# Side-chain swaps in a minibinder against outer membrane protein W

The target is outer membrane protein W from Pseudomonadota.

Target sequence: MKKLLPLMIAAAVTSPFAMAHQAGDILVRGGLAFVSPQESSTPVELEINDNMQLGLTLSYMMTDNWGVELLAATPFSHSVKLGGSEVAKIKHLPPTLMGQYYFGDAQSKVRPYVGIGVNYTTFFDEEGRGALAGTDVKVDDSWGVAGQVGIDMAITDRWFVNGSAWIMDIDTDVHTAIGTINTKVDPMAFMVGVGYRF

Starting binder sequence: ELIAILFEVMKDAELYMDFWDNIFEILKAKFNKNKKSIKKALKAEKKVSKKILKKTGNKKLAKSLKSITKSMLSNVLP

Modelled complex:
């Protein structure tokens, strides 16, 4: 096992073709996205669980090093707890528009990158549970900043693998029958997947 | 224009879903390399372009999506 990984990396680096990201490329990535909220809230303390969904990105290389990316996913679903008991279930879409810098050049098989951008999170299918069952729960939309790091590693002229991580500022108000709770969701997110370069 | 398209897509859940359906149809067309799959991808793009035009009134933005889709479909037919 250990020898196979170095061999695969060596093969990718030594390819004679320009298989790295270059100006004008459109990149589509798909994979498993894990979201782990780092929540805090006031006046009561809400707990929000982790969730996993299909993660999707579309990136455009403006130059060999600078790109833009839309991060998307299938809807995330979270259980919201108060004092250890579920009081709501919510879903959200966290589309995120990133500006990116890719290290290396158009001949580099391994392209680490960093990015900064904006997140817009819309919530839906809010449902009161437990003590809030049968009552309205609404979560406000959020705009916030996001940061990312990631790495693309070429497999072929067109296919690559991706690992990436994001942090996002998501501040929102949770409106319940017992009052409004200001909630910082502030998730960390991780993705592993494959990408295609058009 | 692409940045503006992506910004509109991120703001509208319905447009968001249709946009990604278009991306998937383009991928399918790229690998299947047949006339039927290309027609499906172009139909999916038209749906997104119409929604962009309706939401923004911006013909240039809708036309840009068509151009981008055609670029992504390049070399599918021999």
């Amino acid at each position: 096992m250990k020898k196979l990984l170095p061999l695969m990396i060596a093969a990718a680096v030594t390819s004679p073709f320009a298989m790295a990201h270059q100006a004008g490329d459109i990149l589509v990535r798909g994979g498993l996205a894990f979201v782990s909220p780092q929540e805090s809230s006031t006046p009561v303390e809400l707990e929000i669980n982790d969730n996993m969904q299909l993660g999707l990105t579309l990136s455009y290389m403006m130059t060999d090093n600078w790109g833009v990316e839309l991060l998307a996913a299938t809807p995330f679903s979270h259980s919201v707890k108060l004092g250890g008991s579920e009081v709501a279930k919510i879903k959200h879409l966290p589309p995120t528009l990133m500006g990116q810098y890719y290290f290396g050049d158009a001949q580099s098989k391994v392209r680490p990158y960093v990015g900064i951008g904006v997140n817009y999170t819309t919530f839906f299918d809010e449902e009161g549970r437990g003590a809030l069952a049968g009552t309205d729960v609404k979560v406000d939309d959020s705009w916030g900043v996001a940061g990312q790091v990631g790495i693309d590693m070429a497999i072929t002229d067109r296919w690559f693998v991706n690992g990436s991580a994001w942090i996002m500022d998501i501040d929102t108000d949770v409106h319940t029958a017992i009052g409004t709770i200001n909630t910082k969701v502030d998730p960390m997110a991780f993705m592993v997947g494959v990408g295609y370069r058009f | 224009e692409l940045i503006a398209i992506l910004f509109e897509v991120m703001k509208d859940a319905e447009l968001y879903m249709d946009f990604w359906d278009n991306i998937f149809e383009i991928l399918k067309a790229k690998f299947n390399k047949n006339k039927k799959s290309i027609k499906k991808a172009l139909k999916a793009e038209k749906k997104v372009s119409k929604k962009i035009l309706k939401k923004t009134g911006n013909k240039k933005l809708a036309k840009s999506l068509k151009s981008i889709t055609k670029s992504m479909l390049s070399n599918v037919l021999p």

All structures and binding outcomes here were computed, and none was measured.

## Variant 1: L6M and I23Y

L6M with I23Y ranked far worse than the starting design, the first reference. Binder Leu6 had touched target Leu58, Leu70 and Leu97, and binder Ile23 target Val28 and Leu58. The variant could not be placed reliably. A bulky tyrosine may fit poorly among these aliphatic side chains, but neither swap was isolated here.

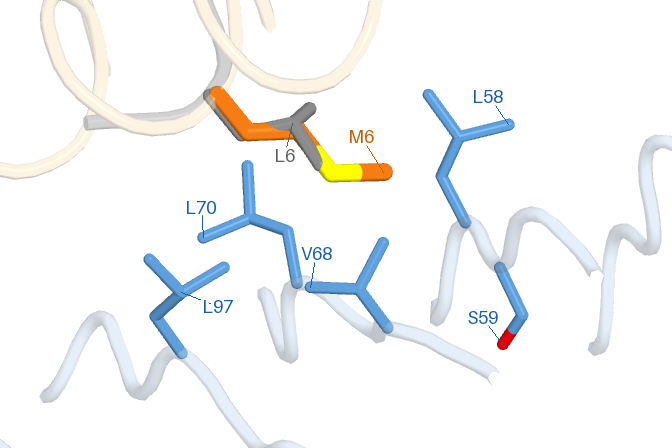
L6M near target Leu58, Leu70 and Leu97, with the old side chain gray, the new one orange and target residues blue. Only one of the repeated predictions is pictured each time, with dashes for its possible hydrogen bonds; the description keeps to bonds found in a majority of the models.

## Variant 2: L2Q and I3L

Together, L2Q and I3L came out far behind in the prediction. Binder Leu2 and Ile3 had rested against target Tyr60 and Val68, respectively; now no dependable binding position emerged. Polar glutamine may suit this greasy surface badly, though the leucine could share the blame.

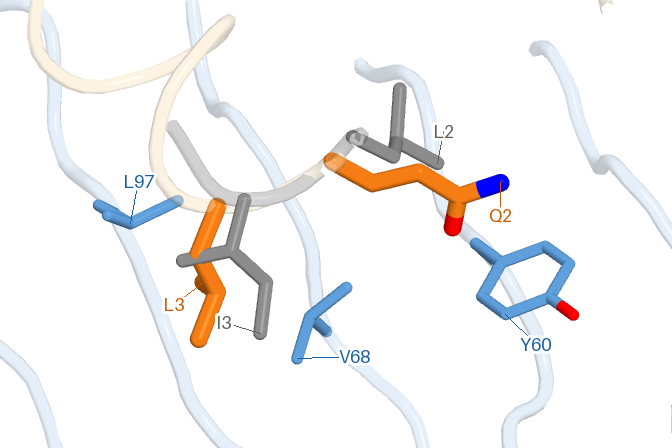
L2Q and I3L, laid onto the earlier design's pose, near target Tyr60, Val68 and Leu97.

## Variant 3: L27H

L27H was predicted to weaken binding greatly. Binder Leu27 had leaned on target Phe198, and with histidine the placement became uncertain. In this setting, the polar ring perhaps gave up hydrophobic contact without finding hydrogen-bond partners.

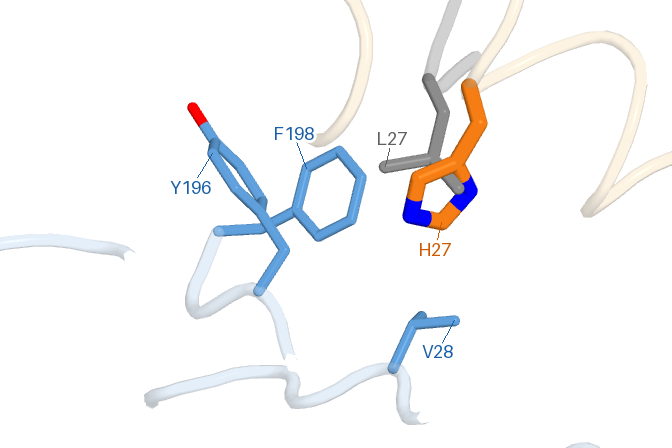
L27H near target Val28, Tyr196 and Phe198.

## Variant 4: K30A

K30A ranked far better and became the reference. Binder Lys30, in helix 2, had touched only target Tyr196, whereas alanine nestled against Trp159, Tyr196 and Phe198. Removing a long, charged side chain probably let the helix settle against these aromatic rings. Binder Trp20 also shifted its contacts, from target Thr57 and Leu58 to Leu54 and Ala73.

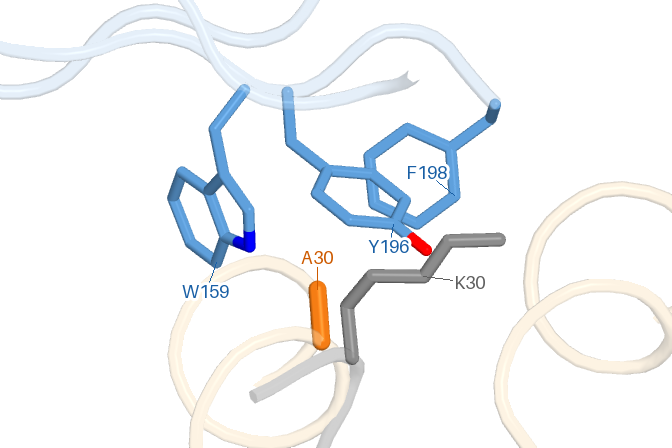
K30A near target Trp159, Tyr196 and Phe198, with the old binder laid onto the new pose.

## Variant 5: I3S and K33R

I3S with K33R left the ranking about level, and the reference stayed. Binder Ile3's contact with target Val68 disappeared, as did the hydrogen bond from binder loop residue Lys33 to target Tyr196. Neither replacement found a lasting partner, suggesting that both interactions were dispensable.

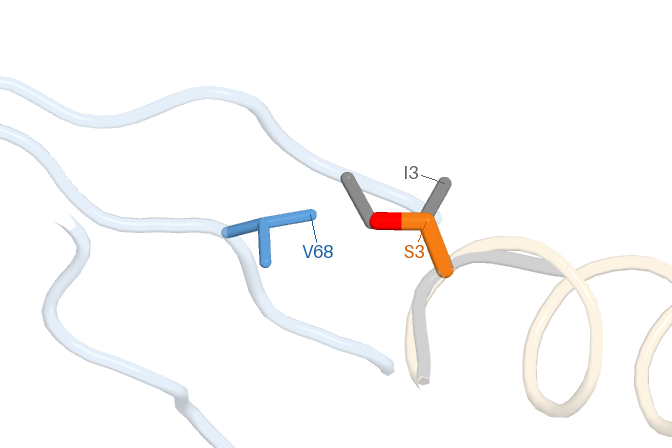
I3S near target Val68.

## Variant 6: L6M and F31W

The pair L6M and F31W came out behind in the prediction. Binder Met6 added target Leu58 to leucine's contacts, and Trp31 touched target Trp159 as Phe31 had. However, binder Phe7 and Met10 lost target Trp143. That disturbance of helix 1 may explain the decline, although it could not be traced to either swap.

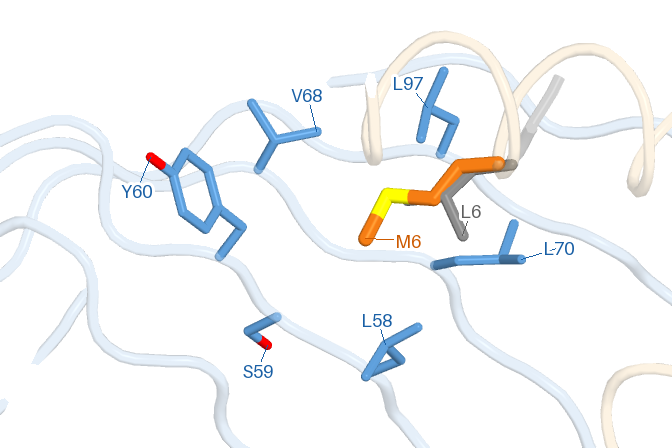
L6M near target Leu58, Leu70 and Leu97.

## Variant 7: M10A

M10A ranked far worse. Binder Met10 had reached from helix 1 across target Pro95, Thr96, Leu97, Val118, Asn119, Tyr120 and Trp143. Alanine merely grazed target Leu70, and binder Phe7 and Lys11 lost Trp143 too. A methyl group apparently left an important hydrophobic site unfilled.

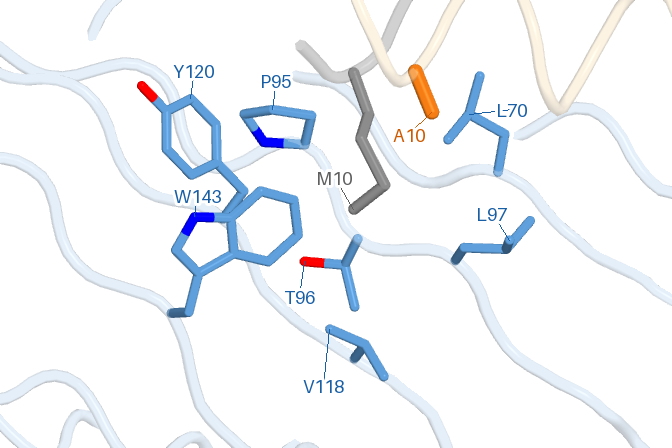
M10A near target Pro95, Leu97, Val118, Tyr120 and Trp143.

## Variant 8: F7L

Predicted binding weakened with F7L. Binder Phe7 had lain against target Trp143, while leucine touched Leu97 instead. Both side chains are hydrophobic, so the loss suggests that ring-to-ring contact with the tryptophan mattered.

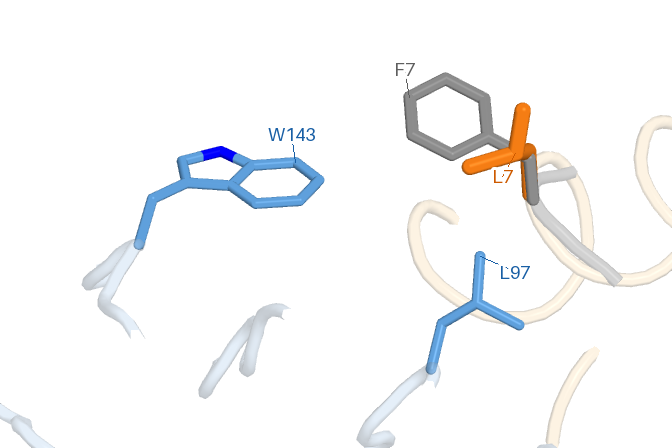
F7L near target Leu97 and Trp143.

## Variant 9: M10L

M10L fell far behind in the prediction. Leucine retained target Pro95 and Leu97 but missed the rest of methionine's partners, including Val118, Tyr120 and Trp143. Taken with M10A, this suggested that the site needed the reach and flexibility of an unbranched chain as well as hydrophobicity.

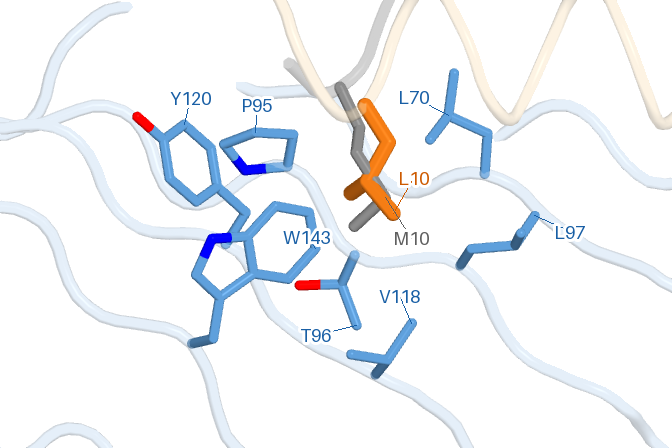
M10L near target Pro95, Leu97, Val118, Tyr120 and Trp143.

## Variant 10: L2V and K11E

Combining L2V and K11E gave a much worse ranking. Binder Val2 still touched target Tyr60, and Glu11 still touched target Trp143, so the direct contacts did not explain it. Valine's lower helix propensity or the charge reversal might have contributed, and binder Trp20 lost its contacts with target Leu54 and Ala73.

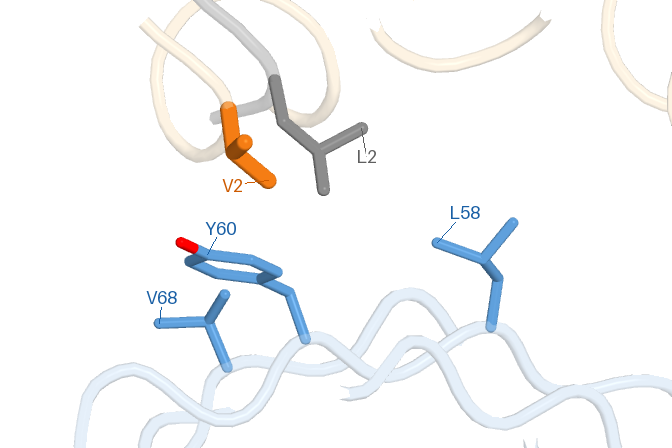
L2V near target Leu58, Tyr60 and Val68.

## Variant 11: L2W and M72I

L2W plus M72I was predicted to weaken binding sharply. Binder Leu2 had met target Tyr60, and Met72, in helix 4, had met target Ile26 and Phe198. No trustworthy arrangement of the complex was found. Either tryptophan's bulk or isoleucine's branching could have spoiled the fit.

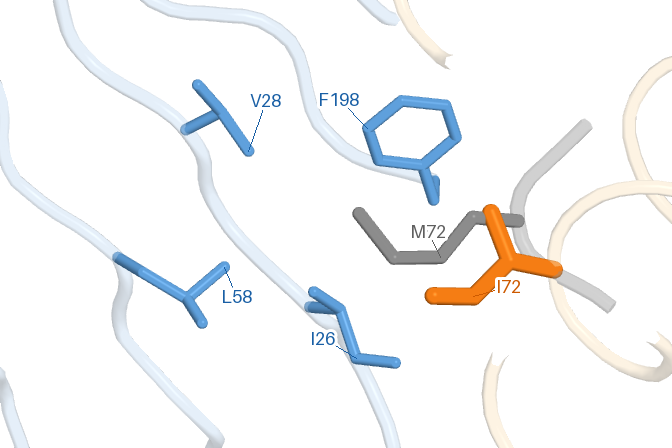
M72I near target Ile26, Val28, Leu58 and Phe198.

## Variant 12: W20L and L27H

W20L with L27H came out ahead in the prediction and became the reference. Binder Leu20 kept target Leu56, Ala72, Ala73 and Thr74, giving up tryptophan's contact with Leu54 and hydrogen bond to the Ala72 backbone. Binder Leu27 had by now been touching target Val28 and Trp159. His27 instead lay along target Val28, Arg29 and Gly30, and hydrogen-bonded to the backbone of Gly30 and Val194.

L27H alone had fared very poorly in the starting design. The smaller residues at binder positions 20 or 30 may have let histidine reach its polar partners, but the gain could be credited only to the pair.

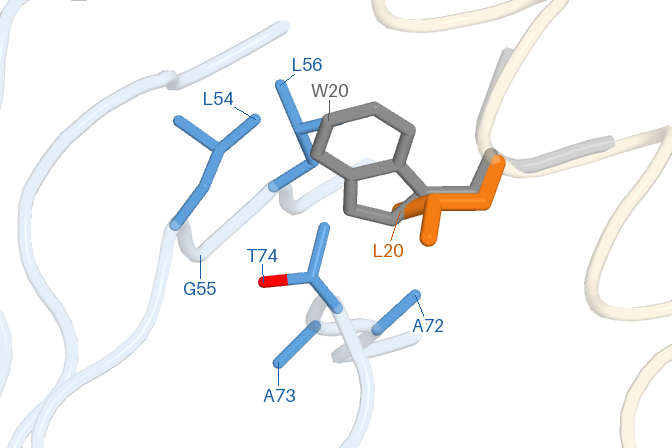
W20L near target Leu54, Leu56, Ala72, Ala73 and Thr74.

## Variant 13: L20H and N75Q

L20H and N75Q ranked about the same as the reference and were not kept. Binder His20 held target Leu56, Ala73 and Thr74 but lost Ala72. In helix 4, Asn75 had hydrogen-bonded to the backbone of target Phe198; glutamine touched that residue and bonded to target Arg158 instead. The new bond may have offset the lost contacts.

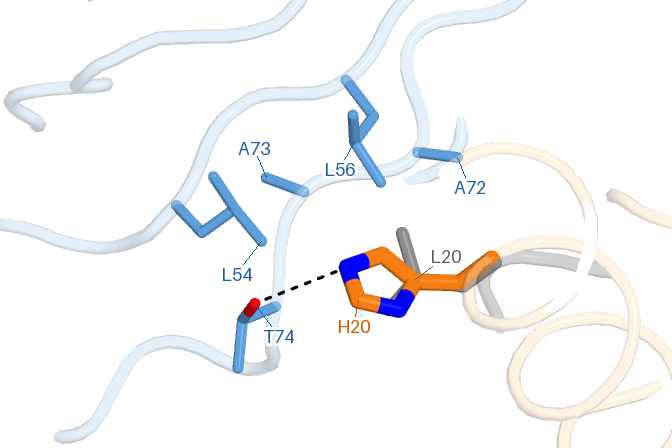
L20H near target Leu56, Ala72, Ala73 and Thr74.

## Variant 14: L6M and A13P

Predicted binding hardly changed with L6M and A13P, so neither was carried forward. Binder Met6 added target Val68 and Glu69 to leucine's contacts. Binder Ala13 had only brushed target Leu93, and proline touched target Thr122. Proline was probably tolerated because it sat near the start of helix 2, where it disrupts little backbone hydrogen bonding.

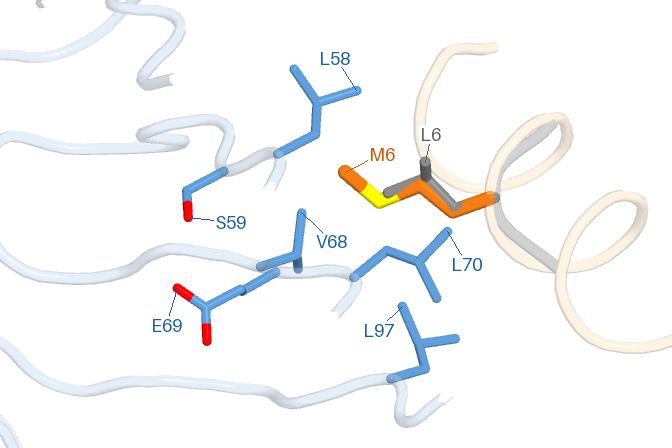
L6M near target Leu58, Val68, Glu69, Leu70 and Leu97.

## Variant 15: L6M

On its own, L6M ranked level with the reference, which stayed. Methionine again reached target Val68 and Glu69, while target Leu58 lost binder Leu2 and gained binder Phe19. The wider reach brought no evident benefit. This neutrality cast suspicion on I23Y and F31W in the earlier pairs, though those arose in different backgrounds.

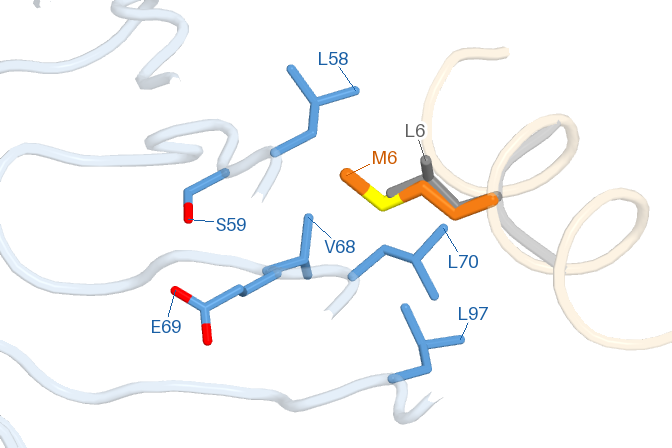
L6M near target Leu58, Val68, Glu69, Leu70 and Leu97.

## Variant 16: F19R

F19R came out far behind in the prediction. Binder Phe19, in helix 2, had covered target Leu70, and the arginine variant lacked a credible placement. A charge against this nonpolar surface would probably be costly to bury.

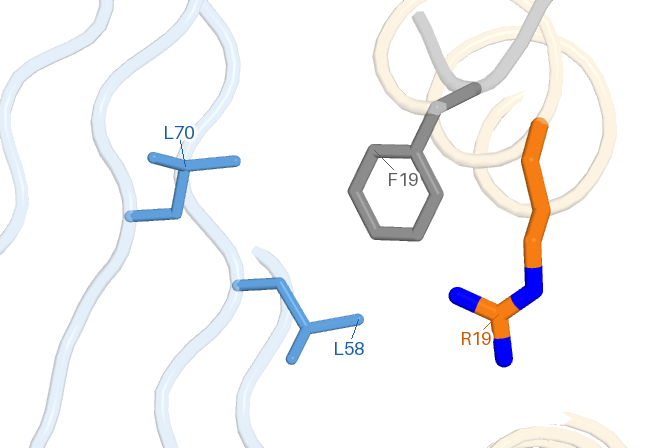
F19R, laid onto the earlier design's pose, near target Leu58 and Leu70.

## The final design

Variant 12, carrying K30A, W20L and L27H, was the best design and ranked far better than the start.

Final binder sequence: ELIAILFEVMKDAELYMDFLDNIFEIHKAAFNKNKKSIKKALKAEKKVSKKILKKTGNKKLAKSLKSITKSMLSNVLP

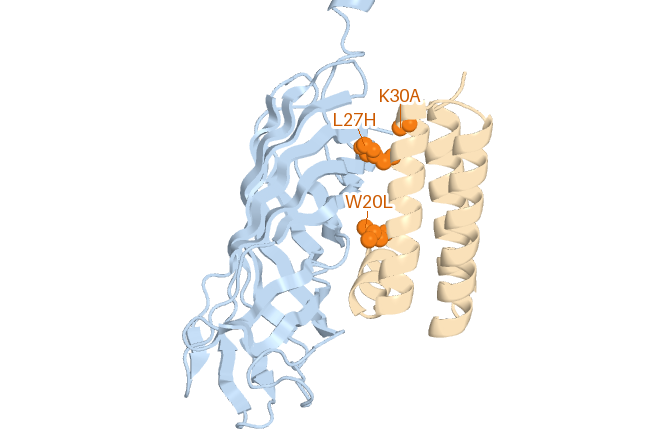
The final complex, with the target pale blue, the binder pale orange and side chains differing from the start as orange spheres.

## What this target wants from a binder

The predictions favored hydrophobic cover of the target's strands, mainly by binder helices 1 and 2. In helix 1, they favored methionine at position 10, reaching target Val118, Tyr120 and Trp143, and an aromatic ring at 7 against Trp143. Position 6 accepted leucine or methionine.

In helix 2, they favored phenylalanine at 19 over target Leu70 and a small residue at 30 against target Trp159, Tyr196 and Phe198. Histidine at 27, bonded to the target backbone, was favored in the company of binder Leu20 and Ala30. Binder Tyr16 contacted target Pro95 and its surroundings but was never varied.

The clearest things to avoid, by prediction, were alanine or leucine at binder position 10, leucine at 7, and long, charged side chains at 19 or 30. Replacing binder Leu2, Lys11, Ile23, Phe31 or Met72 also looked risky, though that evidence came entirely from paired swaps.